User: The target is a HigA family addiction module antidote protein from Syntrophomonas wolfei.

Target sequence: MSRIKNIHPGEVLNEEFLKPLGITPYALAKEIKVDQTRISEIIRGKRRISPDTAIRLGKYFKTSPQLWLGLQNDFDLEEEILKKRKEFMDIKPQRSAQNRAKKYSMH

Starting nanobody, numbered sequentially: EVQLVESGGGVVQPGGSLRLSCVASRISFGNVMIAWYRQTPGNQRDWLATILQNGRTFYADSVKGRFTVSRDNAKNTVYLQMNSLRPEDTALYYCRDINNKYWGQGTLVTVSS

Predicted starting complex, target first:
């Protein structure tokens, strides 16, 4: 079973909003009053959606800013886990939490 | 091959409630983002809500507080609970697998007195 691709919020913006509505990245940048480079980099997955951008997108599309920030947070978390799984597995729970869980790593 | 099937649409009076279902075949919903959209004749589809793989939910301003999306991965199903329905909620409702880019066929909701 193949792994589900981690979807950058820029792909969601492009595939779920821009393309279906016939809005070019250039037109979006103009309408939300940002540089074209910001939008093009987000769509290509090279730039994070900042709170500033999330608010502008939320106003323009009548979504909430929380949609864009949530997509970004979840993307970032999954990327970090994929990069550093072994490093994170070495972190031990705090003593009180360990006592409650009674579940220790056996790796 | 993959099919998403919406159901639960119907006719309801203003102020009423409906629950829509979206059931998938040949894919597992547990690893995908699912959105609900709606469409009126002559207009493009409007995004309503998204539920992420981890269960976090997001809503368009127009439905926030009235609609609730949820998932039951054991049944491979996503729901849209619609409360306080208004005539402007009349539309064809679609579910969307954002990751694999599939659409359902739609289920009709009519809100009229």
């Amino acid at each position: 079973m193949s792994r589900i691709k981690n979807i950058h919020p820029g792909e969601v913006l492009n595939e779920e909003f821009l393309k279906p509505l016939g809005i070019t990245p250039y037109a979006l940048a103009k309408e939300i009053k940002v540089d074209q480079t910001r939008i093009s980099e987000i769509i290509r997955g090279k730039r994070r959606i900042s709170p500033d951008t999330a608010i502008r997108l939320g106003k323009y599309f009548k979504t909430s800013p929380q949609l864009w920030l949530g997509l970004q947070n979840d993307f970032d978390l999954e990327e970090e886990i994929l990069k550093k799984r072994k490093e994170f597995m070495d972190i031990k729970p705090q003593r009180s939490a360990q006592n409650r869980a009674k579940k220790y790593s056996m790796h | 091959e993959v099919q998403l099937v919406e159901s639960g649409g119907g006719v309801v009076q203003p102020g009423g409630s409906l629950r829509l279902s979206c059931v998938a075949s040949r894919i597992s919903f547990g690893n995908v983002m699912i959105a609900w959209y709606r469409q009126t004749p002559g207009n493009q589809r409007d995004w309503l809500a998204t539920i992420l793989q981890n269960g976090r939910t997001f809503y368009a301003d127009s439905v926030k507080g009235r609609f609730t999306v949820s998932r039951d991965n054991a049944k491979n199903t996503v729901y849209l609970q619609m409360n306080s329905l208004r005539p402007e909620d009349t539309a064809l409702y679609y579910c969307r697998d954002i990751n694999n880019k599939y659409w359902g066929q739609g289920t009709l909701v009519t809100v009229s007195s």

Model: All structures and outcomes here are computed, so binding labels reflect predicted interfaces rather than measurements.

User: What do Q53K, F58Y and N99I do to the starting nanobody?

Model: Together they are predicted to stabilize the complex, and this variant becomes the template. In CDR3, I99 rests against target I4, K5 and I7, which N99 only grazed, plausibly a better match for those isoleucines. In CDR2, Y58 keeps phenylalanine's contacts with target Q66, L67 and G70, while K53 only brushes the surface. Binder N54 and R56 lose their bonds to target D74.

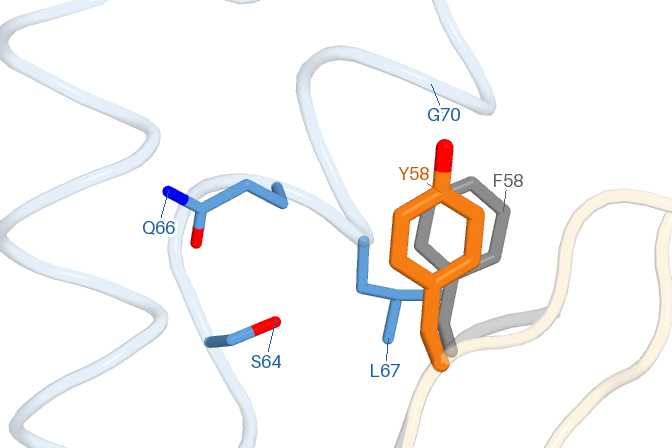
F58Y beside target Q66, L67 and G70, with the old side chain gray, the new one orange and target residues blue. The close-ups each come from a single predicted structure, whose polar contacts are dashed; the text follows the consensus of the predictions, so the two can differ.

User: What about Y58R, R96K and K101T?

Model: This variant is expected to be a much weaker binder. It has no reliable pose, so any explanation rests on what is removed: the ring against target L67, and the CDR3 salt bridges from R96 to target E16 and K101 to target E11. Lysine at 96 keeps the charge but has less reach.

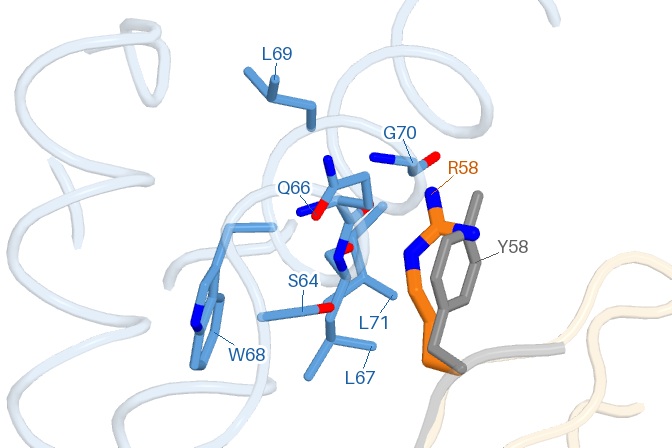
Y58R near target Q66, L67 and G70, with the variant overlaid on the template's pose.

User: How do M33N, N54S and I98Y fare?

Model: They are predicted to destabilize the complex. Y98 extends from target E16 to V12 and L71, and S54 hydrogen-bonds to target D74. In CDR1, however, N33 gives up methionine's packing against target I7 and L71. A short polar side chain probably suits that hydrophobic surface poorly.

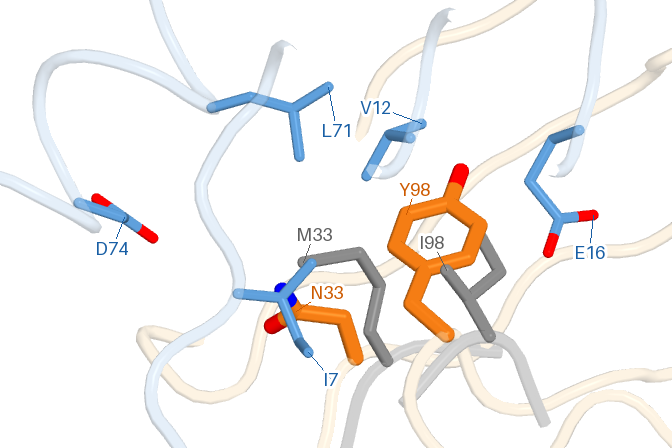
I98Y and M33N among target I7, V12, E16 and L71.

User: And L52F with K101H?

Model: A much weaker binder is expected. In the template, L52 lies against target G70 and L71, and K101 pairs with target E11. The edits add bulk at one site and remove most of the charge at the other, but without a dependable pose the cause stays unclear.

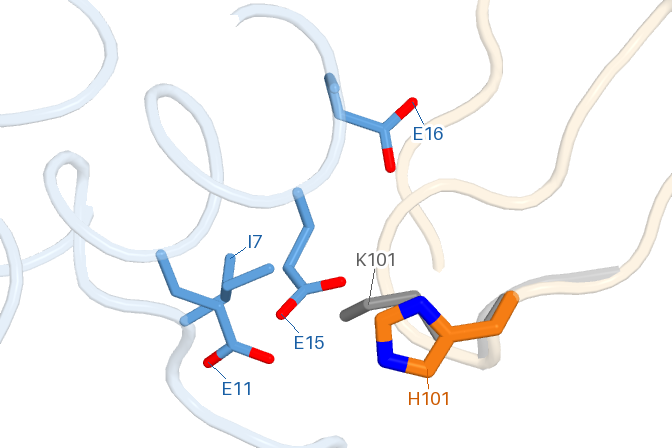
K101H near target E11, E15 and E16, with the variant superimposed on the template's pose.

User: What happens with N31F, T50F and Y58L?

Model: The complex is predicted to be strongly destabilized. F31 keeps the contact with target I4, and F50 reaches target V12, L67 and L71. L58 retains only target L67, losing Q66 and G70. Leucine may cover this helix less well than a flat ring, or F50 may crowd its neighbors.

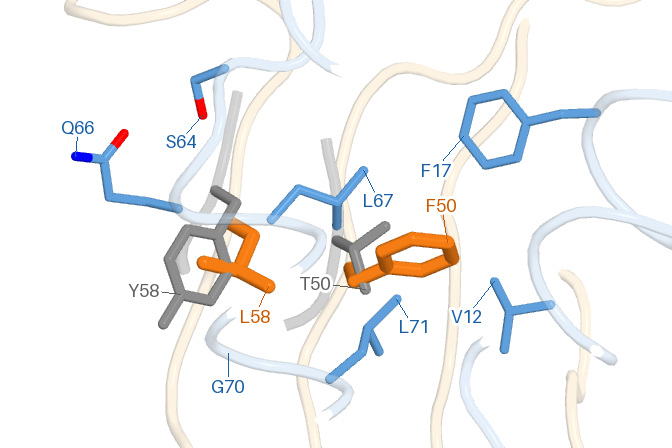
Y58L and T50F by target V12, Q66, L67, G70 and L71.

User: What about T50V, Y58F and I98F?

Model: These are expected to give a weaker binder. F98 spreads across target I7, E11, V12, E15 and E16, while V50, like threonine, just skims target L67. Binder F58 and L52 both lose target G70. These contacts don't readily explain the decline, though they show that touching more residues need not help.

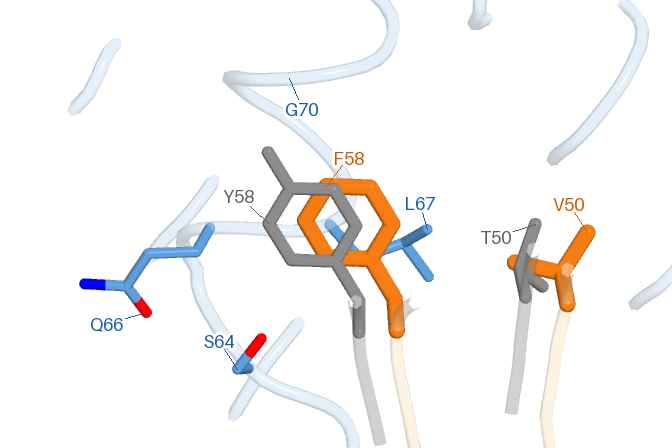
Y58F and T50V beside target Q66, L67 and G70.

User: What do M33Y and I98W do?

Model: The pair is predicted to stabilize the complex and is carried into the template. Y33 preserves the packing on target I7 and L71 and adds a hydrogen bond to D74. Where I98 met only target E16, W98 also covers V12, F17, L67 and L71, and hydrogen-bonds to E16. Both offer a broad ring with a polar group, which likely suits a hydrophobic patch edged by acids.

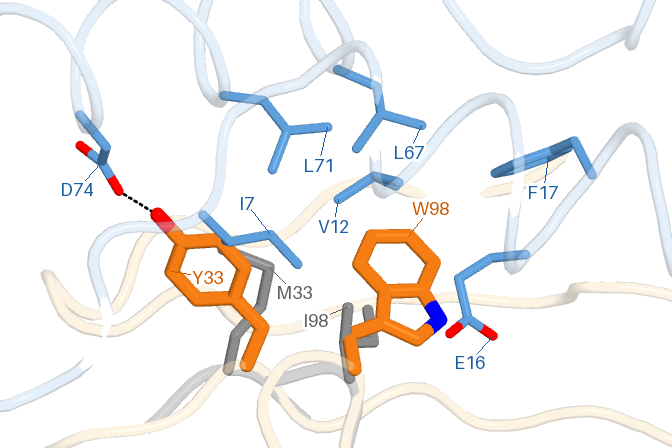
I98W and M33Y among target I7, V12, E16, F17, L67, L71 and D74.

User: How about T57I, I99N and K101G?

Model: The expectation is a weaker binder. Position 57 makes no lasting contact either way. N99 trades target K5 and I7 for I4, and G101 gives up lysine's salt bridge to target E11 and packing on E15. The CDR3 edits are the likelier cause, though their effects can't be separated.

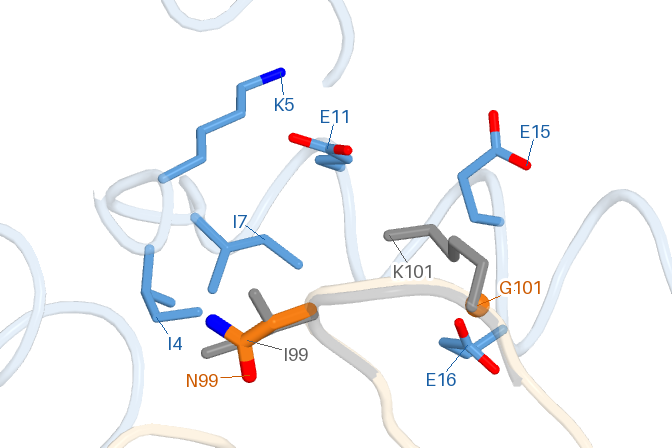
I99N and K101G near target I4, K5, I7, E11 and E15.

User: And Y33K, Y58F and I99L?

Model: They are predicted to destabilize the complex greatly. K33 forms a salt bridge with target D74 but leaves I7, while F58 keeps tyrosine's contacts. L99 turns from target K5 toward E11, E15 and E16, and binder W98 loses its hydrogen bond to E16. The new charge pair apparently cannot offset the lost ring and rearranged CDR3 contacts.

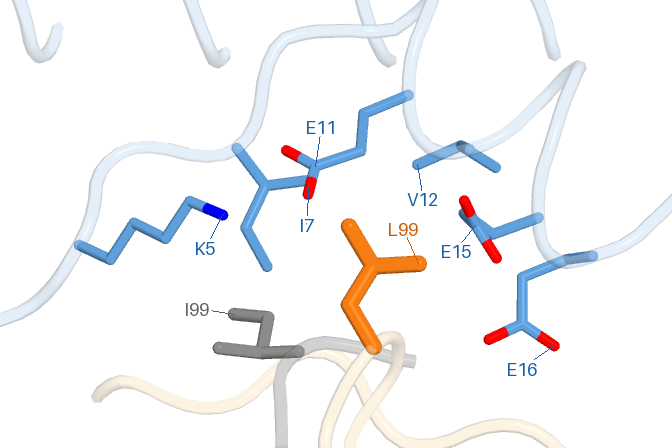
I99L among target K5, I7, E11, E15 and E16.

User: What comes of S28I, L52F and K101G?

Model: Predicted stability is about the same, so the template stays. Position 28 remains off the interface. F52 adds target L67 and G70 to leucine's contact with L71, while G101 loses target E11 and E15. Broader packing in CDR2 may balance the loss in CDR3.

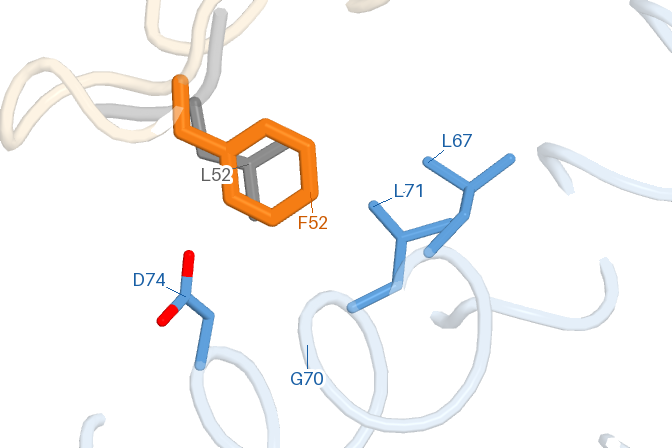
L52F beside target L67, G70 and L71.

User: What about N54S, W98F and K101H?

Model: This is expected to be a far weaker binder. S54 keeps the bond to target D74, but F98 loses target F17, L67 and L71 and cannot hydrogen-bond to E16 through its ring. H101 touches only target E15, and binder Y33 lets go of D74. The smaller ring at 98 probably leaves the hydrophobic patch underfilled.

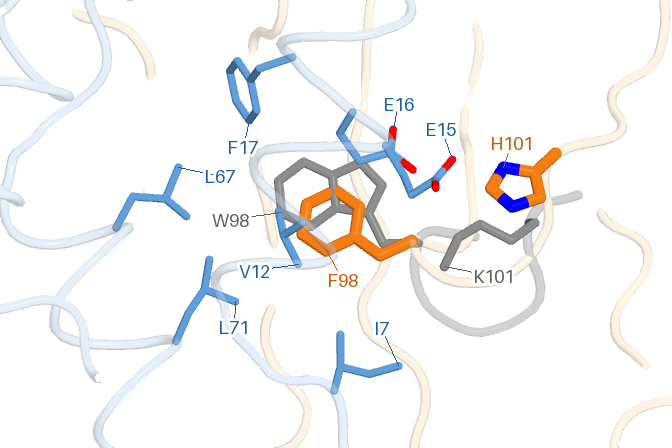
W98F and K101H near target V12, E15, E16, F17, L67 and L71.

User: How do L52M, K53W and Y58L fare?

Model: Strong destabilization is predicted. M52 keeps target L71 and W53 settles against target I4, but L58 loses target Q66. Both variants with L58 fare badly, which suggests a preference for a ring there, although each carries other edits.

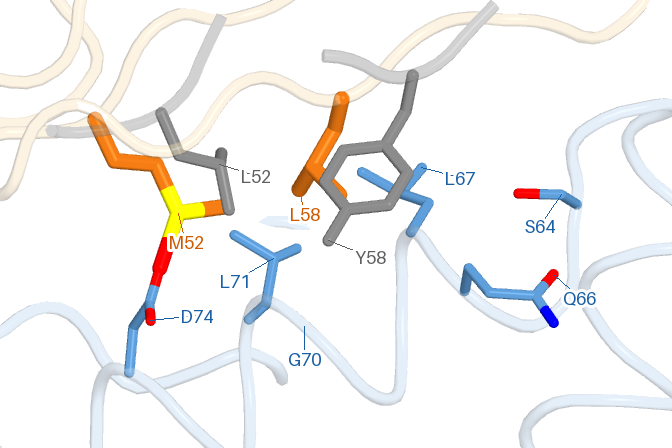
Y58L and L52M by target Q66, L67 and L71.

User: And Y33H, I99Y and K101L?

Model: A far weaker binder is expected, and the pose shifts. H33 keeps target I7 but loses L71 and D74. Y99 leaves target K5 and I7 and only grazes E11 and E15, while L101 makes no lasting contact. Leucine has no polar group to offer those glutamates, and thinning several anchors together may explain the movement.

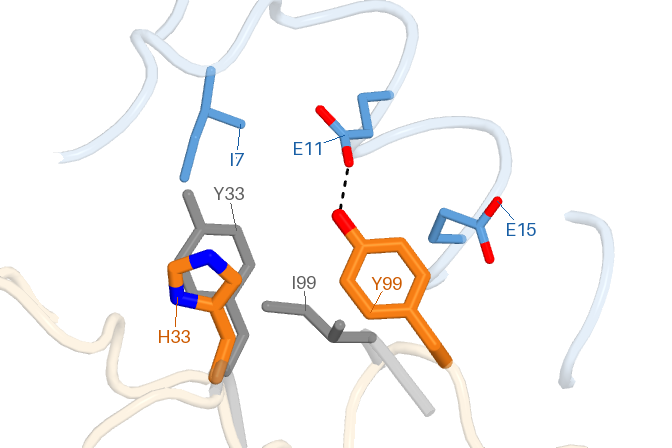
Y33H and I99Y near target I7, E11 and E15, with the template overlaid on the new pose.

User: What do L52Y, Y58F and Y59A do?

Model: They leave predicted stability essentially unchanged and are not kept. Y52 adds packing on target L67 and G70 and a hydrogen bond to the L67 backbone. F58 holds the same contacts, and A59 loses only a glancing touch on target T63. Lost hydrogen bonds from binder Y37, Q44 and N54 may offset the gain.

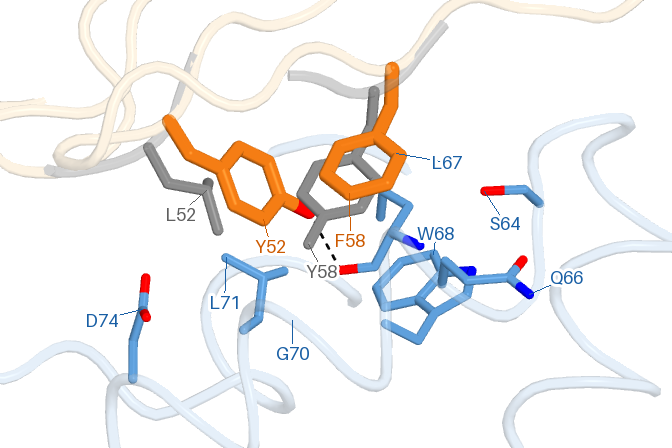
L52Y and Y58F beside target Q66, L67, G70 and L71.

User: What about K53Y with W98Y?

Model: The pair is predicted to destabilize the complex severely, and no trustworthy pose emerges. K53 only brushed target I4 and K5, whereas W98 spanned target V12, E16, F17, L67 and L71. Losing tryptophan is therefore the likelier cause, though that is an inference.

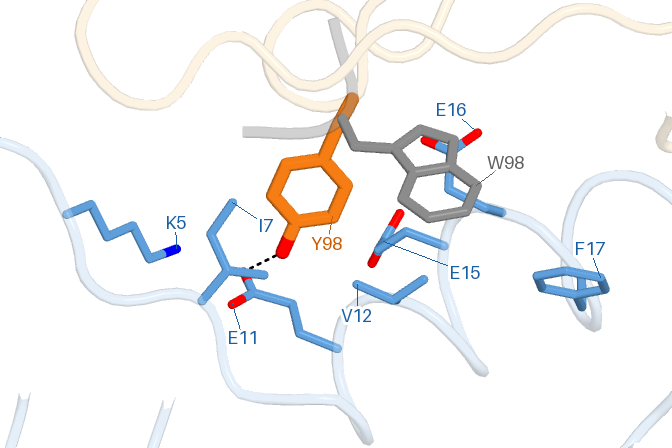
W98Y near target V12, E15, E16 and F17.

User: How about Y33N, Y59D and R96I?

Model: The variant is expected to be a weaker binder. N33 loses target I7, L71 and D74, and D59 merely skims target S64. Uncharged I96 cannot keep the salt bridge to target E16. Binder framework residue R45 pairs with E16 instead, which may soften the loss.

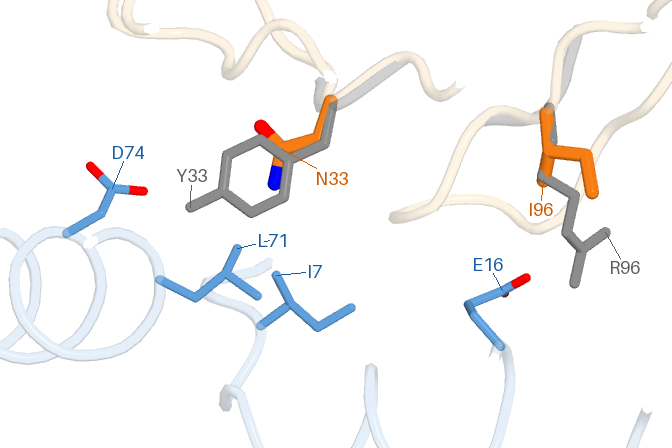
Y33N and R96I near target I7, E16, L71 and D74.

User: And Y33F, L52N and W98H?

Model: The prediction is a greatly destabilized complex with a shifted pose. F33 still packs against target I7 and L71 but lacks the hydroxyl for D74. N52 bonds to target D74 instead of covering L71. H98 hydrogen-bonds to target E11 and E16 but abandons F17, L67 and L71. New polar contacts seem a poor trade for that hydrophobic packing.

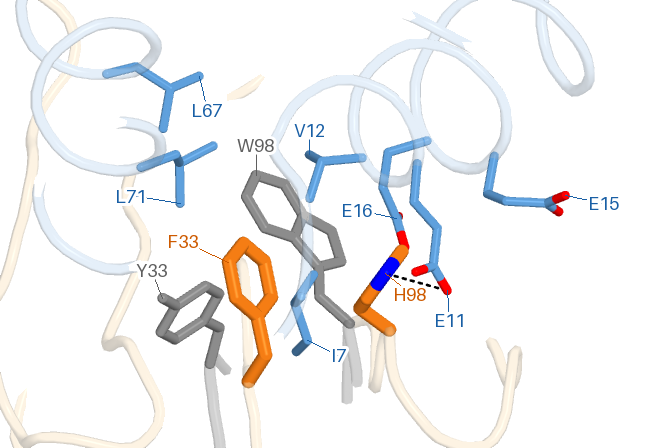
W98H and Y33F among target I7, E11, V12, E16, L67 and L71.

User: What happens with Y59N, R96N and W98L?

Model: They are expected to make a much weaker binder, and the pose moves. N59 makes no lasting contact, and N96 loses the salt bridge to target E16. L98 touches target V12, E15 and E16 but misses F17, L67 and L71. Every variant replacing W98 fares badly, consistent with a need for its large ring.

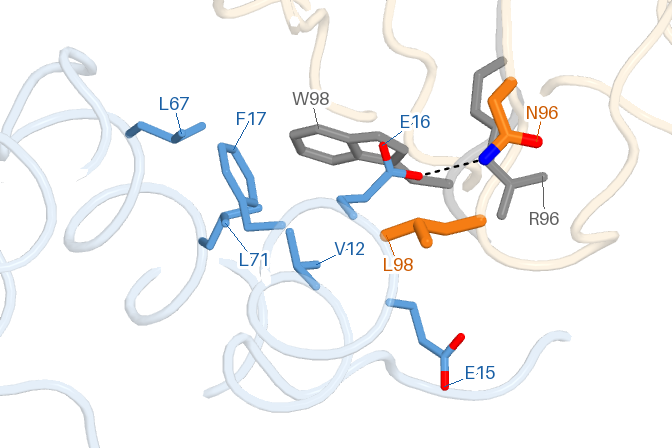
W98L and R96N by target V12, E16, F17, L67 and L71.

User: What do F29V, L52F and K101H do?

Model: They are predicted to stabilize the complex, making this the template. Position 29 stays off the interface, while F52 adds target L67 and G70. H101 replaces lysine's salt bridge with hydrogen bonds to target E11 and E16, keeps E15, and removes a positive charge near target K5. Binder K53 gains a salt bridge to target E78. L52F and K101H fared badly together earlier, so their value seems to depend on context, perhaps Y33 and W98, or V29.

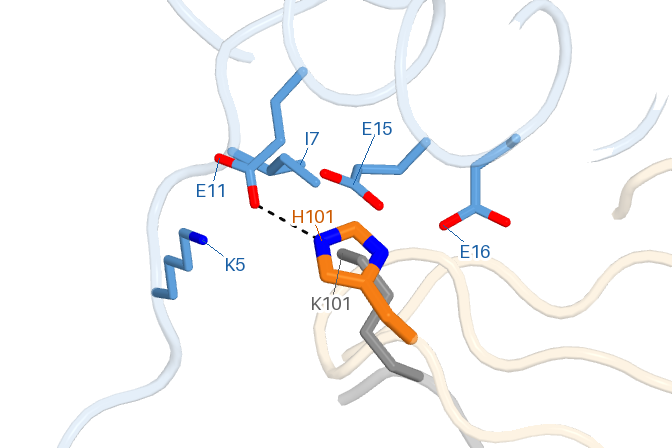
K101H among target K5, E11, E15 and E16.

User: Which design is best overall?

Model: The template carrying F29V, M33Y, L52F, Q53K, F58Y, I98W, N99I and K101H. It has a confidently predicted interface and is expected to be a much stronger binder than the start.

Its sequence: EVQLVESGGGVVQPGGSLRLSCVASRISVGNVYIAWYRQTPGNQRDWLATIFKNGRTYYADSVKGRFTVSRDNAKNTVYLQMNSLRPEDTALYYCRDWINHYWGQGTLVTVSS

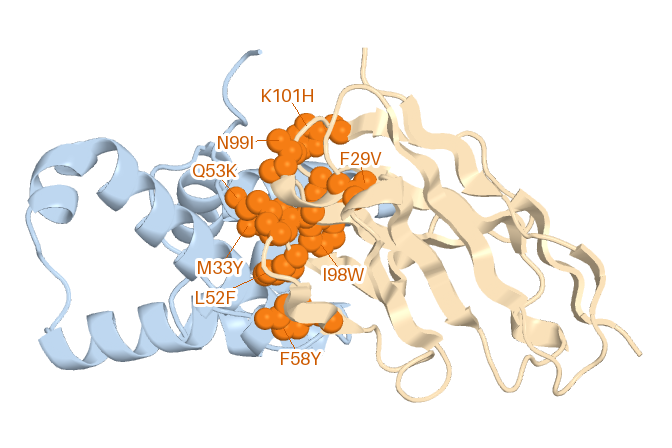
The whole final complex, with the target pale blue, the binder pale orange and side chains that differ from the start as orange spheres.

User: What does this target want from a binder?

Model: The predictions favor aromatic coverage of its hydrophobic patch. That means tryptophan at binder position 98 over target V12, F17, L67 and L71, and tyrosine at 33 against target I7 and L71, bonding to D74. They also favor a ring at 58 against target Q66 and L67, and isoleucine at 99 against target I7. Phenylalanine at 52 fits alongside Y33 and W98, and framework W47 covers target F17, T63 and L67.

Around that patch, they favor partners for the target's acids: binder R96 for E16, K53 for E78, and lysine or, in the right context, histidine at 101 for E11.

They disfavor smaller replacements for W98, short polar residues or lysine at 33, leucine or arginine at 58, and trading hydrophobic packing for extra polar bonds. Because the edits came in groups, these preferences are inferred from combinations.